# Editing a minibinder against a siderophore-interacting protein

The target is the siderophore-interacting protein of Longimycelium tulufanense.

Target sequence: MKGRPVRVDHQRFTALYHDTYRTVHAYVYRRLPPDDVADVVAETYLAAWRRLDTVPVADPVPWLLATARNLVMTAWRTRRHRTALTVALAELTPVATEPDVAERLAVFHAVARLSAADRDLLLASAWDGLSTGQIAAVLGCSYNAAAMRLHRARTRLADALQTVTVEGVTP

Starting binder: NKEEKKKKKKELEDAETEARQGLNIVIEAIKITDDKKLRKKLEKAKKALEDLLDKIAKKLKELE

The predicted pose of the binder on its target:
């Protein structure tokens, strides 16, 4: 085993942080409320410091996002926030008089009922703008496996939305 | 009181996070659907999420 000088590790970690912070922060910001973002970003970089030898030198972003994703998934499992949007809608827009409110709520509920994994994949594609190859790197799986998982997430979303269409449509 | 304000702020921030996620997923669904009636419903949902986000932002500013 060959020891590295502590100063070299600090210089490499500092460069890593500077080069990747905006990407990691944006990923977490899109998934968690503001109060939780800083802690998860900090925990991501703490993990990177502890395992610096395992972080790829040439392309560290997938490793960092995989780490952040695990922390986000843990945060989502420990929180019951599927009702926050419904409560806010009821309090801020008492729209019981609008004829299409039930249809709008059904779309919101279809999106809110997505599994954590499906939500992450759809956000990764739709909002983060990650390619299938980048998603595969984050998930630690083959390109074909990532493509299949993304396709399944999109299919489950479409099926949920088709239910909304059938209930609310008379040709 | 101060503790009720903090709880309300956190609830609104949770709702804002959910609404932004929903908005971006709905925008993508609009792009990929070929069902015109579903697209119209999605456009209405998009507008409703945008309006809700504006109201949440105003309420959060009031609680500062």
């Amino acid at each position: 085993m060959k020891g590295r000088p502590v100063r070299v590790d600090h210089q490499r970690f500092t460069a890593l942080y500077h080069d990747t912070y905006r990407t990691v922060h944006a990923y977490v910001y899109r998934r968690l409320p503001p109060d939780d973002v800083a802690d998860v970003v900090a925990e991501t970089y703490l993990a990177a410091w502890r395992r610096l030898d395992t972080v790829p030198v040439a392309d560290p972003v997938p490793w960092l996002l995989a780490t952040a994703r695990n922390l986000v998934m843990t945060a989502w499992r420990t929180r019951r926030h599927r009702t926050a949007l419904t409560v806010a809608l009821a309090e801020l827009t008492p729209v019981a008089t609008e004829p299409d409110v039930a249809e709008r709520l059904a779309v919101f509920h279809a999106v809110a009922r997505l599994s954590a994994a499906d939500r992450d994949l759809l956000l990764a594609s739709a909002w983060d703008g990650l390619s299938t190859g980048q998603i595969a790197a984050v998930l630690g799986c083959s390109y074909n496996a990532a493509a299949m998982r993304l396709h399944r997430a999109r299919t489950r979303l479409a099926d949920a939305l088709q239910t909304v269409t059938v209930e609310g449509v008379t040709p | 009181n101060k503790e009720e304000k903090k709880k309300k702020k956190k609830e609104l921030e949770d709702a804002e996070t959910e609404a932004r996620q929903g908005l971006n997923i709905v925008i993508e669904a609009i792009k990929i659907t070929d069902d015109k009636k579903l697209r119209k419903k999605l456009e209405k949902a998009k507008k409703a999420l945008e309006d809700l986000l504006d109201k949440i932002a105003k309420k959060l500013k009031e609680l500062e």

All structures and binding outcomes described here are computed predictions, not measurements.

## Along the two binder helices

Problem: The starting binder is the first template, the design on which edits are made. Its A48 rests against target R104. What does A48→S do?

Solution: The edit is predicted to be neutral, so the template stays. Serine keeps the R104 contact, suggesting that either small side chain fits.

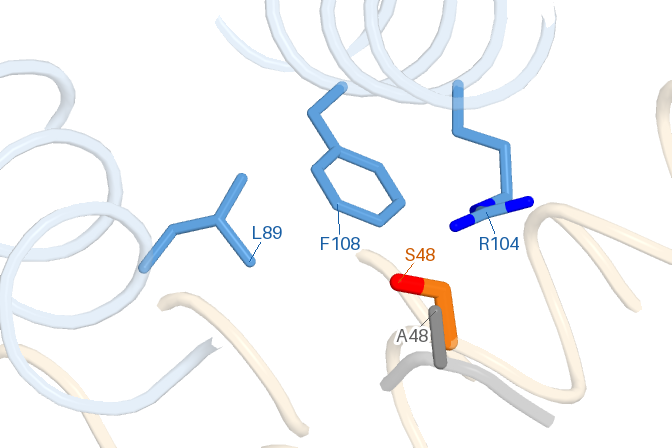
A48→S near target L89, R104 and F108, with the old side chain gray, the new one orange and target residues blue. Only one of the repeated predictions is pictured each time, with dashes for its possible hydrogen bonds; a bond that most other predictions lack is treated as absent in the text.

Problem: Binder E13 touches target P34 and lies near the like-charged D35. Does E13→D matter?

Solution: Predicted binding is unchanged, and E13 stays. Aspartate has the same neighbors and charge, so any repulsion probably persists.

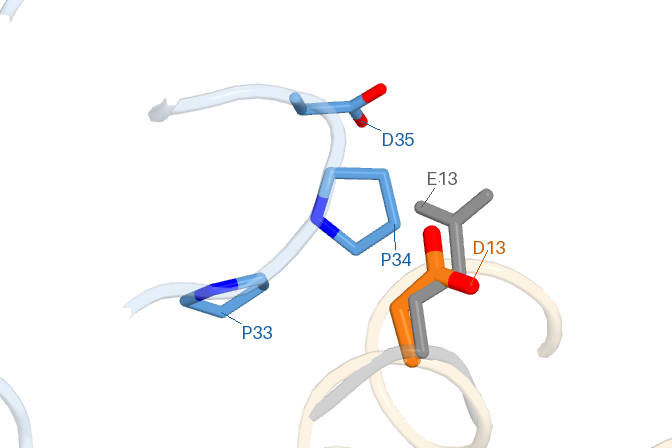
E13→D beside target P33, P34 and D35.

Problem: Binder E18 hydrogen-bonds to the target backbone at L85, and Q21 does so at R30 and R31. Binder A29 grazes target L157 and L161. What follows from E18→D, Q21→R and A29→L?

Solution: Predicted affinity is far lower, and the variant is dropped. It cannot be placed reliably on the target, so no contacts are available to explain the loss.

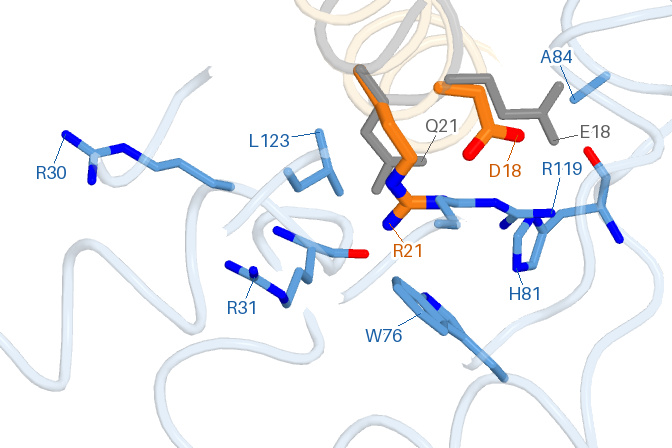
Q21→R and E18→D, overlaid on the template's pose, near target R30, R31, H81 and A84.

## The first helix near target W127 and R119

Problem: Binder N24 lies against target W127. How does N24→Y fare?

Solution: Predicted binding is improved, and this variant becomes the template. Y24 still meets W127, whose broad ring probably suits an aromatic partner better than a small amide.

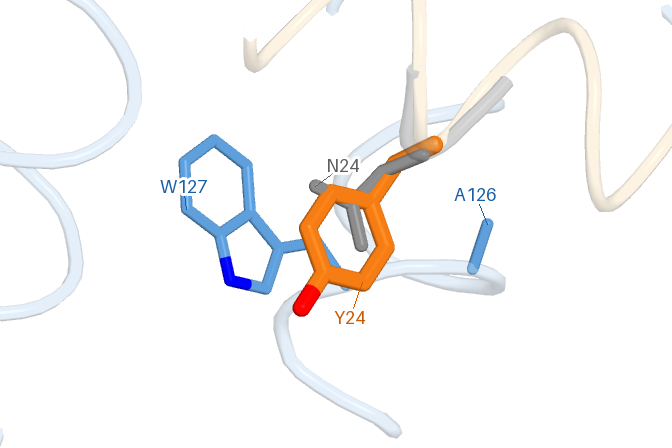
N24→Y beside target A126 and W127.

Problem: Binder Q21 hydrogen-bonds to target R30, R31 and R82, G22 scarcely reaches target V111, and I25 sits among target V111, L114, L122, L123 and L157. What do Q21→I, G22→V and I25→L do?

Solution: Together they are expected to enhance affinity, and all enter the template. I21 meets target R31 and R119, V22 reaches L85, F108 and V111, and L25 keeps V111 and L122. Valine may fill a hydrophobic gap left by glycine, though its effect is not isolated.

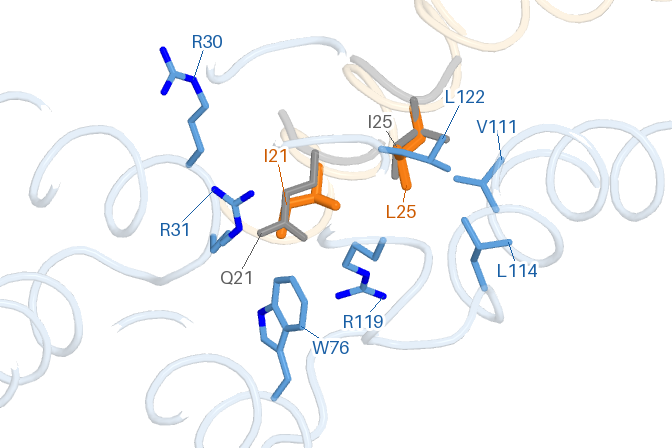
Q21→I and I25→L among target R31, V111, R119 and L122.

Problem: Binder E11 lies near target E91, I21 touches R31 and R119, and E28 forms a salt bridge with R154. What about E11→W, I21→W and E28→A?

Solution: The set is predicted to be strongly deleterious and is discarded. W11 meets target T83, A84 and V87, while W21 leaves R31 and lies against A112, R119 and L123. The R154 bridge disappears, as does one from binder K8 to target E91. Lost charge pairs or excess bulk at position 21 could be responsible.

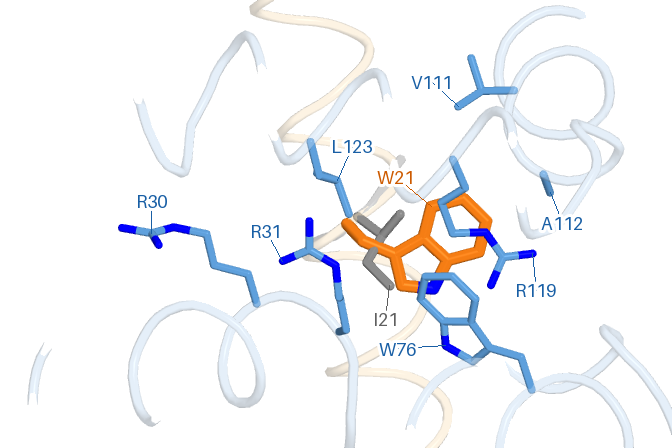
I21→W near target R31, A112, R119 and L123.

## The interface near target A84 and L161

Problem: Binder D14 grazes target P33 and A84, A15 touches A84, and L42 contacts V107 and L161. How do D14→L, A15→F and L42→E affect binding?

Solution: Predicted binding is greatly reduced, so the template stands. L14 reaches target P33 and R79, and F15 reaches L85, A88 and F108, but E42 hardly meets L161. Putting a charge against that hydrophobic surface is a plausible cost.

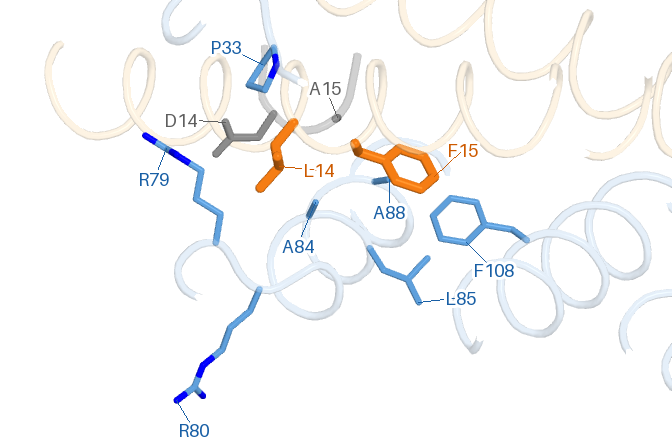
A15→F and D14→L near target P33, R79, L85 and F108.

Problem: Binder I32, L38 and A45 touch target R154, L161 and V107, respectively. What happens with I32→N, L38→F and A45→W?

Solution: Predicted affinity is higher, and all three edits join the template. N32 largely releases target R154, but F38 covers A158, L161, Q162 and T165. W45 spans target V107, L161, V164 and T165 and hydrogen-bonds to E103. The two rings probably bury surface that the smaller residues leave exposed.

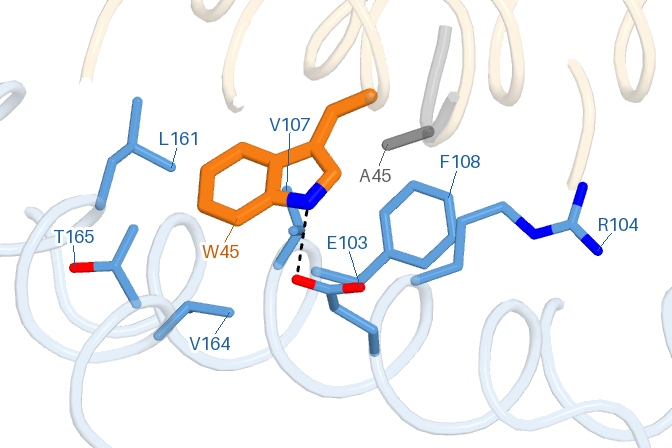
A45→W among target E103, V107, L161, V164 and T165.

Problem: Binder A15 now touches target L85, E18 pairs with R119, and F38 covers the L161 patch. What do A15→I, E18→Y and F38→T do?

Solution: They are expected to reduce affinity and are not kept. I15 adds target A88 and Y18 reaches F108, V111 and A112, but the R119 salt bridge goes and T38 only brushes Q162. These losses may outweigh the new packing.

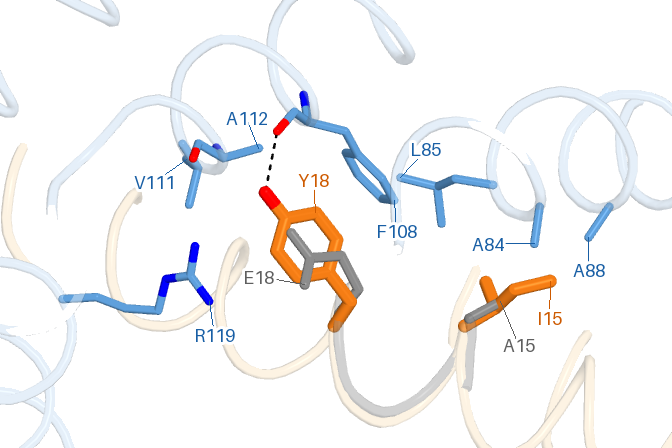
E18→Y and A15→I near target L85, A88, F108 and R119.

## The first helix near target P33 and L123

Problem: Binder E11 skims target A84 and V87, while D14 and E18 form salt bridges with target R79 and R119. What follows from E11→R, D14→G and E18→R?

Solution: Predicted binding is reduced, and the template is retained. R11 pairs with target E91 in place of binder K8, R18 turns to the backbone of target H81 and R82, and both bridges to arginine vanish. Losing the R119 pairing may matter, and glycine may loosen the helix.

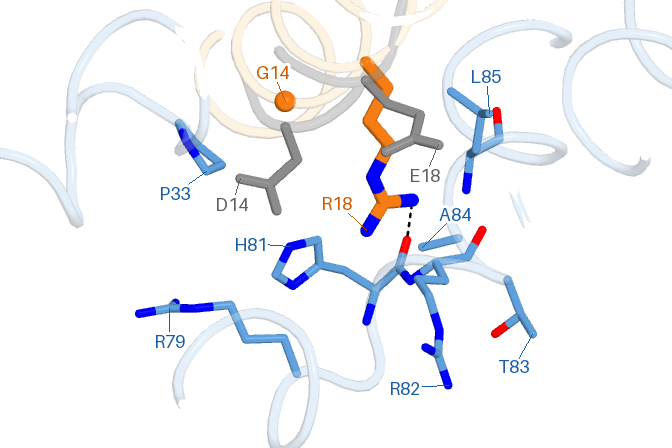
E18→R and D14→G near target P33, R79, H81 and R82.

Problem: Binder R20 lies on target W127, I21 on R31, R119 and L123, and K59 on L92. How do R20→K, I21→F and K59→Q fare?

Solution: Predicted affinity is much lower, and the variant is set aside. K20 leaves target W127, F21 loses R31, and Q59 keeps L92. Bulk at position 21 is again a suspect, although the lost W127 contact could also contribute.

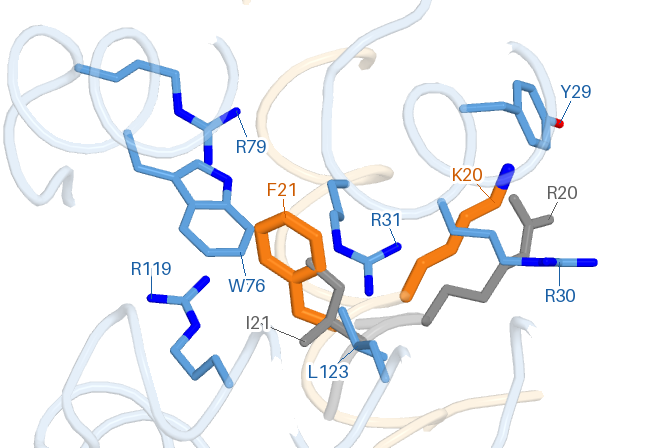
I21→F and R20→K near target Y29, R31, R119 and L123.

Problem: Binder D14 touches target P33 and A84 and pairs with R79. What does D14→A do alone?

Solution: It is predicted to be neutral, and D14 stays. Alanine keeps only P33, suggesting that the R79 salt bridge brings little net benefit.

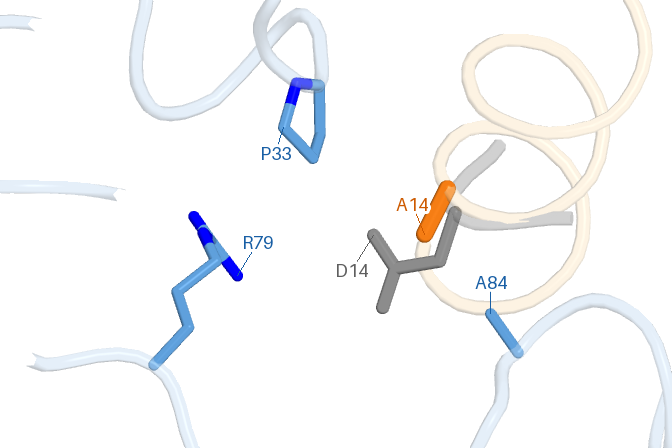
D14→A beside target P33, R79 and A84.

Problem: Binder L25 nestles against target L122, L123 and L157. What is the effect of L25→Y?

Solution: Predicted affinity is about the same, so L25 remains. Tyrosine adds target V111, L114 and R119, but binder E18 loses its R119 bridge and binder A19 leaves target F108. The gains and losses may cancel.

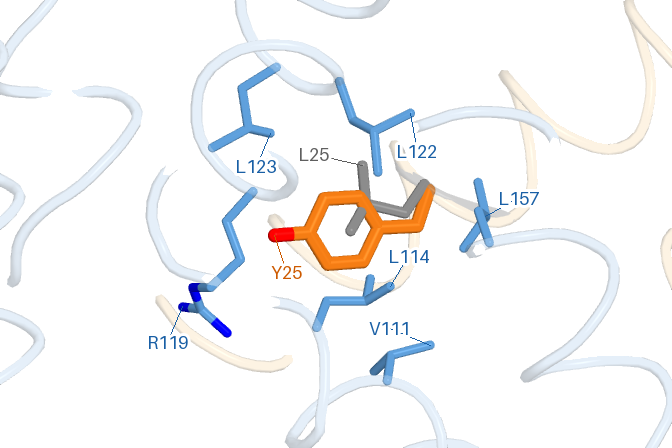
L25→Y among target V111, L114, R119, L122, L123 and L157.

Problem: Binder E11 grazes target A84 and V87, D14 pairs with R79, and T17 touches L32 and P33. What about E11→R, D14→N and T17→L?

Solution: Predicted binding is unchanged, as is the template. R11 takes over target E91 from binder K8, N14 gives up the R79 bridge, and L17 adds target W127. These positions seem fairly tolerant.

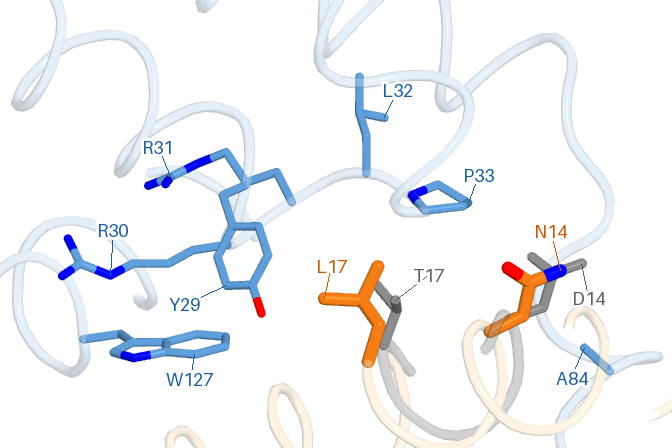
T17→L and D14→N near target L32, P33, A84 and W127.

Problem: Binder K8 pairs with target E91, A15 touches L85, and I21 meets R31, R119 and L123. What do K8→N, A15→L and I21→N do?

Solution: The combination is predicted to be neutral and is not adopted. N8 loses steady contact, L15 meets target A88 and L89, and N21 hydrogen-bonds to R119 and the R30 backbone. A compact polar residue may replace packing with hydrogen bonds here.

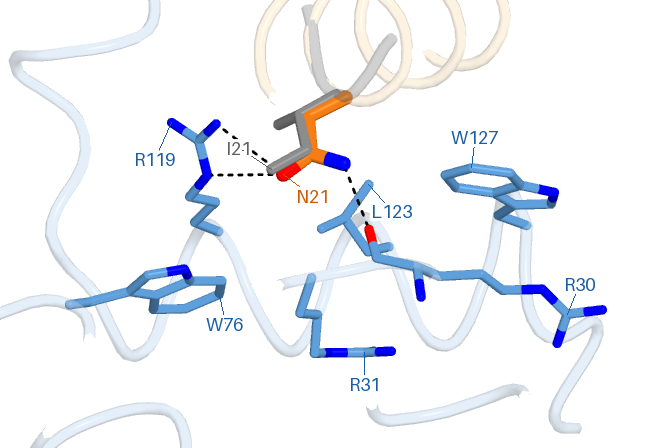
I21→N near target R30, R31, R119 and L123.

## The second helix near target L161

Problem: Binder F38 covers target A158, L161, Q162 and T165, L42 touches L161, and K44 pairs with D100. What follows from F38→Y, L42→V and K44→L?

Solution: The edits are predicted to be deleterious and are left out. Y38 keeps only target L161 and Q162, while V42 and L44 make no lasting contact. Thinner packing and the missing salt bridge are both plausible causes.

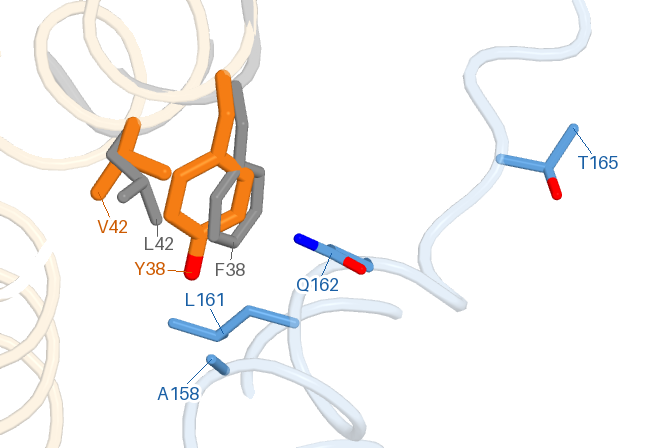
F38→Y and L42→V near target A158, L161, Q162 and T165.

## The whole interface

The best design carries Q21→I, G22→V, N24→Y, I25→L, I32→N, L38→F and A45→W. Its predicted affinity is far higher than that of the starting binder, and its interface is modelled with confidence.

Final binder: NKEEKKKKKKELEDAETEARIVLYLVIEAIKNTDDKKFRKKLEKWKKALEDLLDKIAKKLKELE

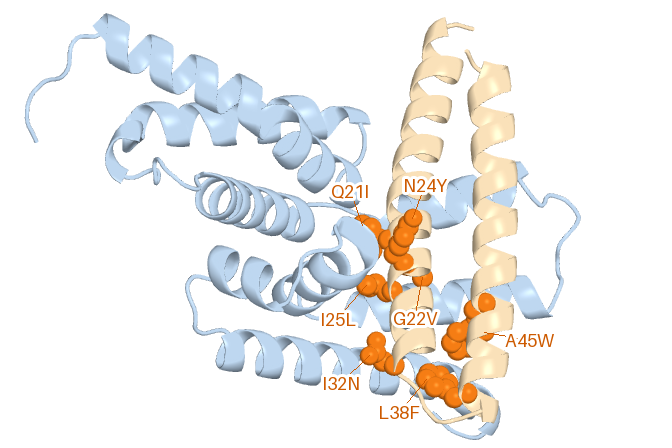
The final complex, with the target pale blue, the binder pale orange and side chains that differ from the start as orange spheres.

The predictions favor hydrophobic coverage from both binder helices. On the first, that means tyrosine at 24 against target W127, valine at 22 against F108 and V111, and leucine or tyrosine at 25 against L122, L123 and L157. On the second, binder F38, L42 and W45 surround target L161. Only the gain from Y24 is isolated; the others arise from grouped edits.

The predictions also favor a compact residue at binder position 21, such as isoleucine or asparagine, and keeping binder E18, R20, E28 and K44 opposite target R119, W127, R154 and D100. Modest edits at binder positions 13, 14 and 48 are tolerated. On the evidence of grouped edits, the features to avoid are arginine or an aromatic ring at 21, threonine or tyrosine at 38, and an acidic or shorter side chain at 42.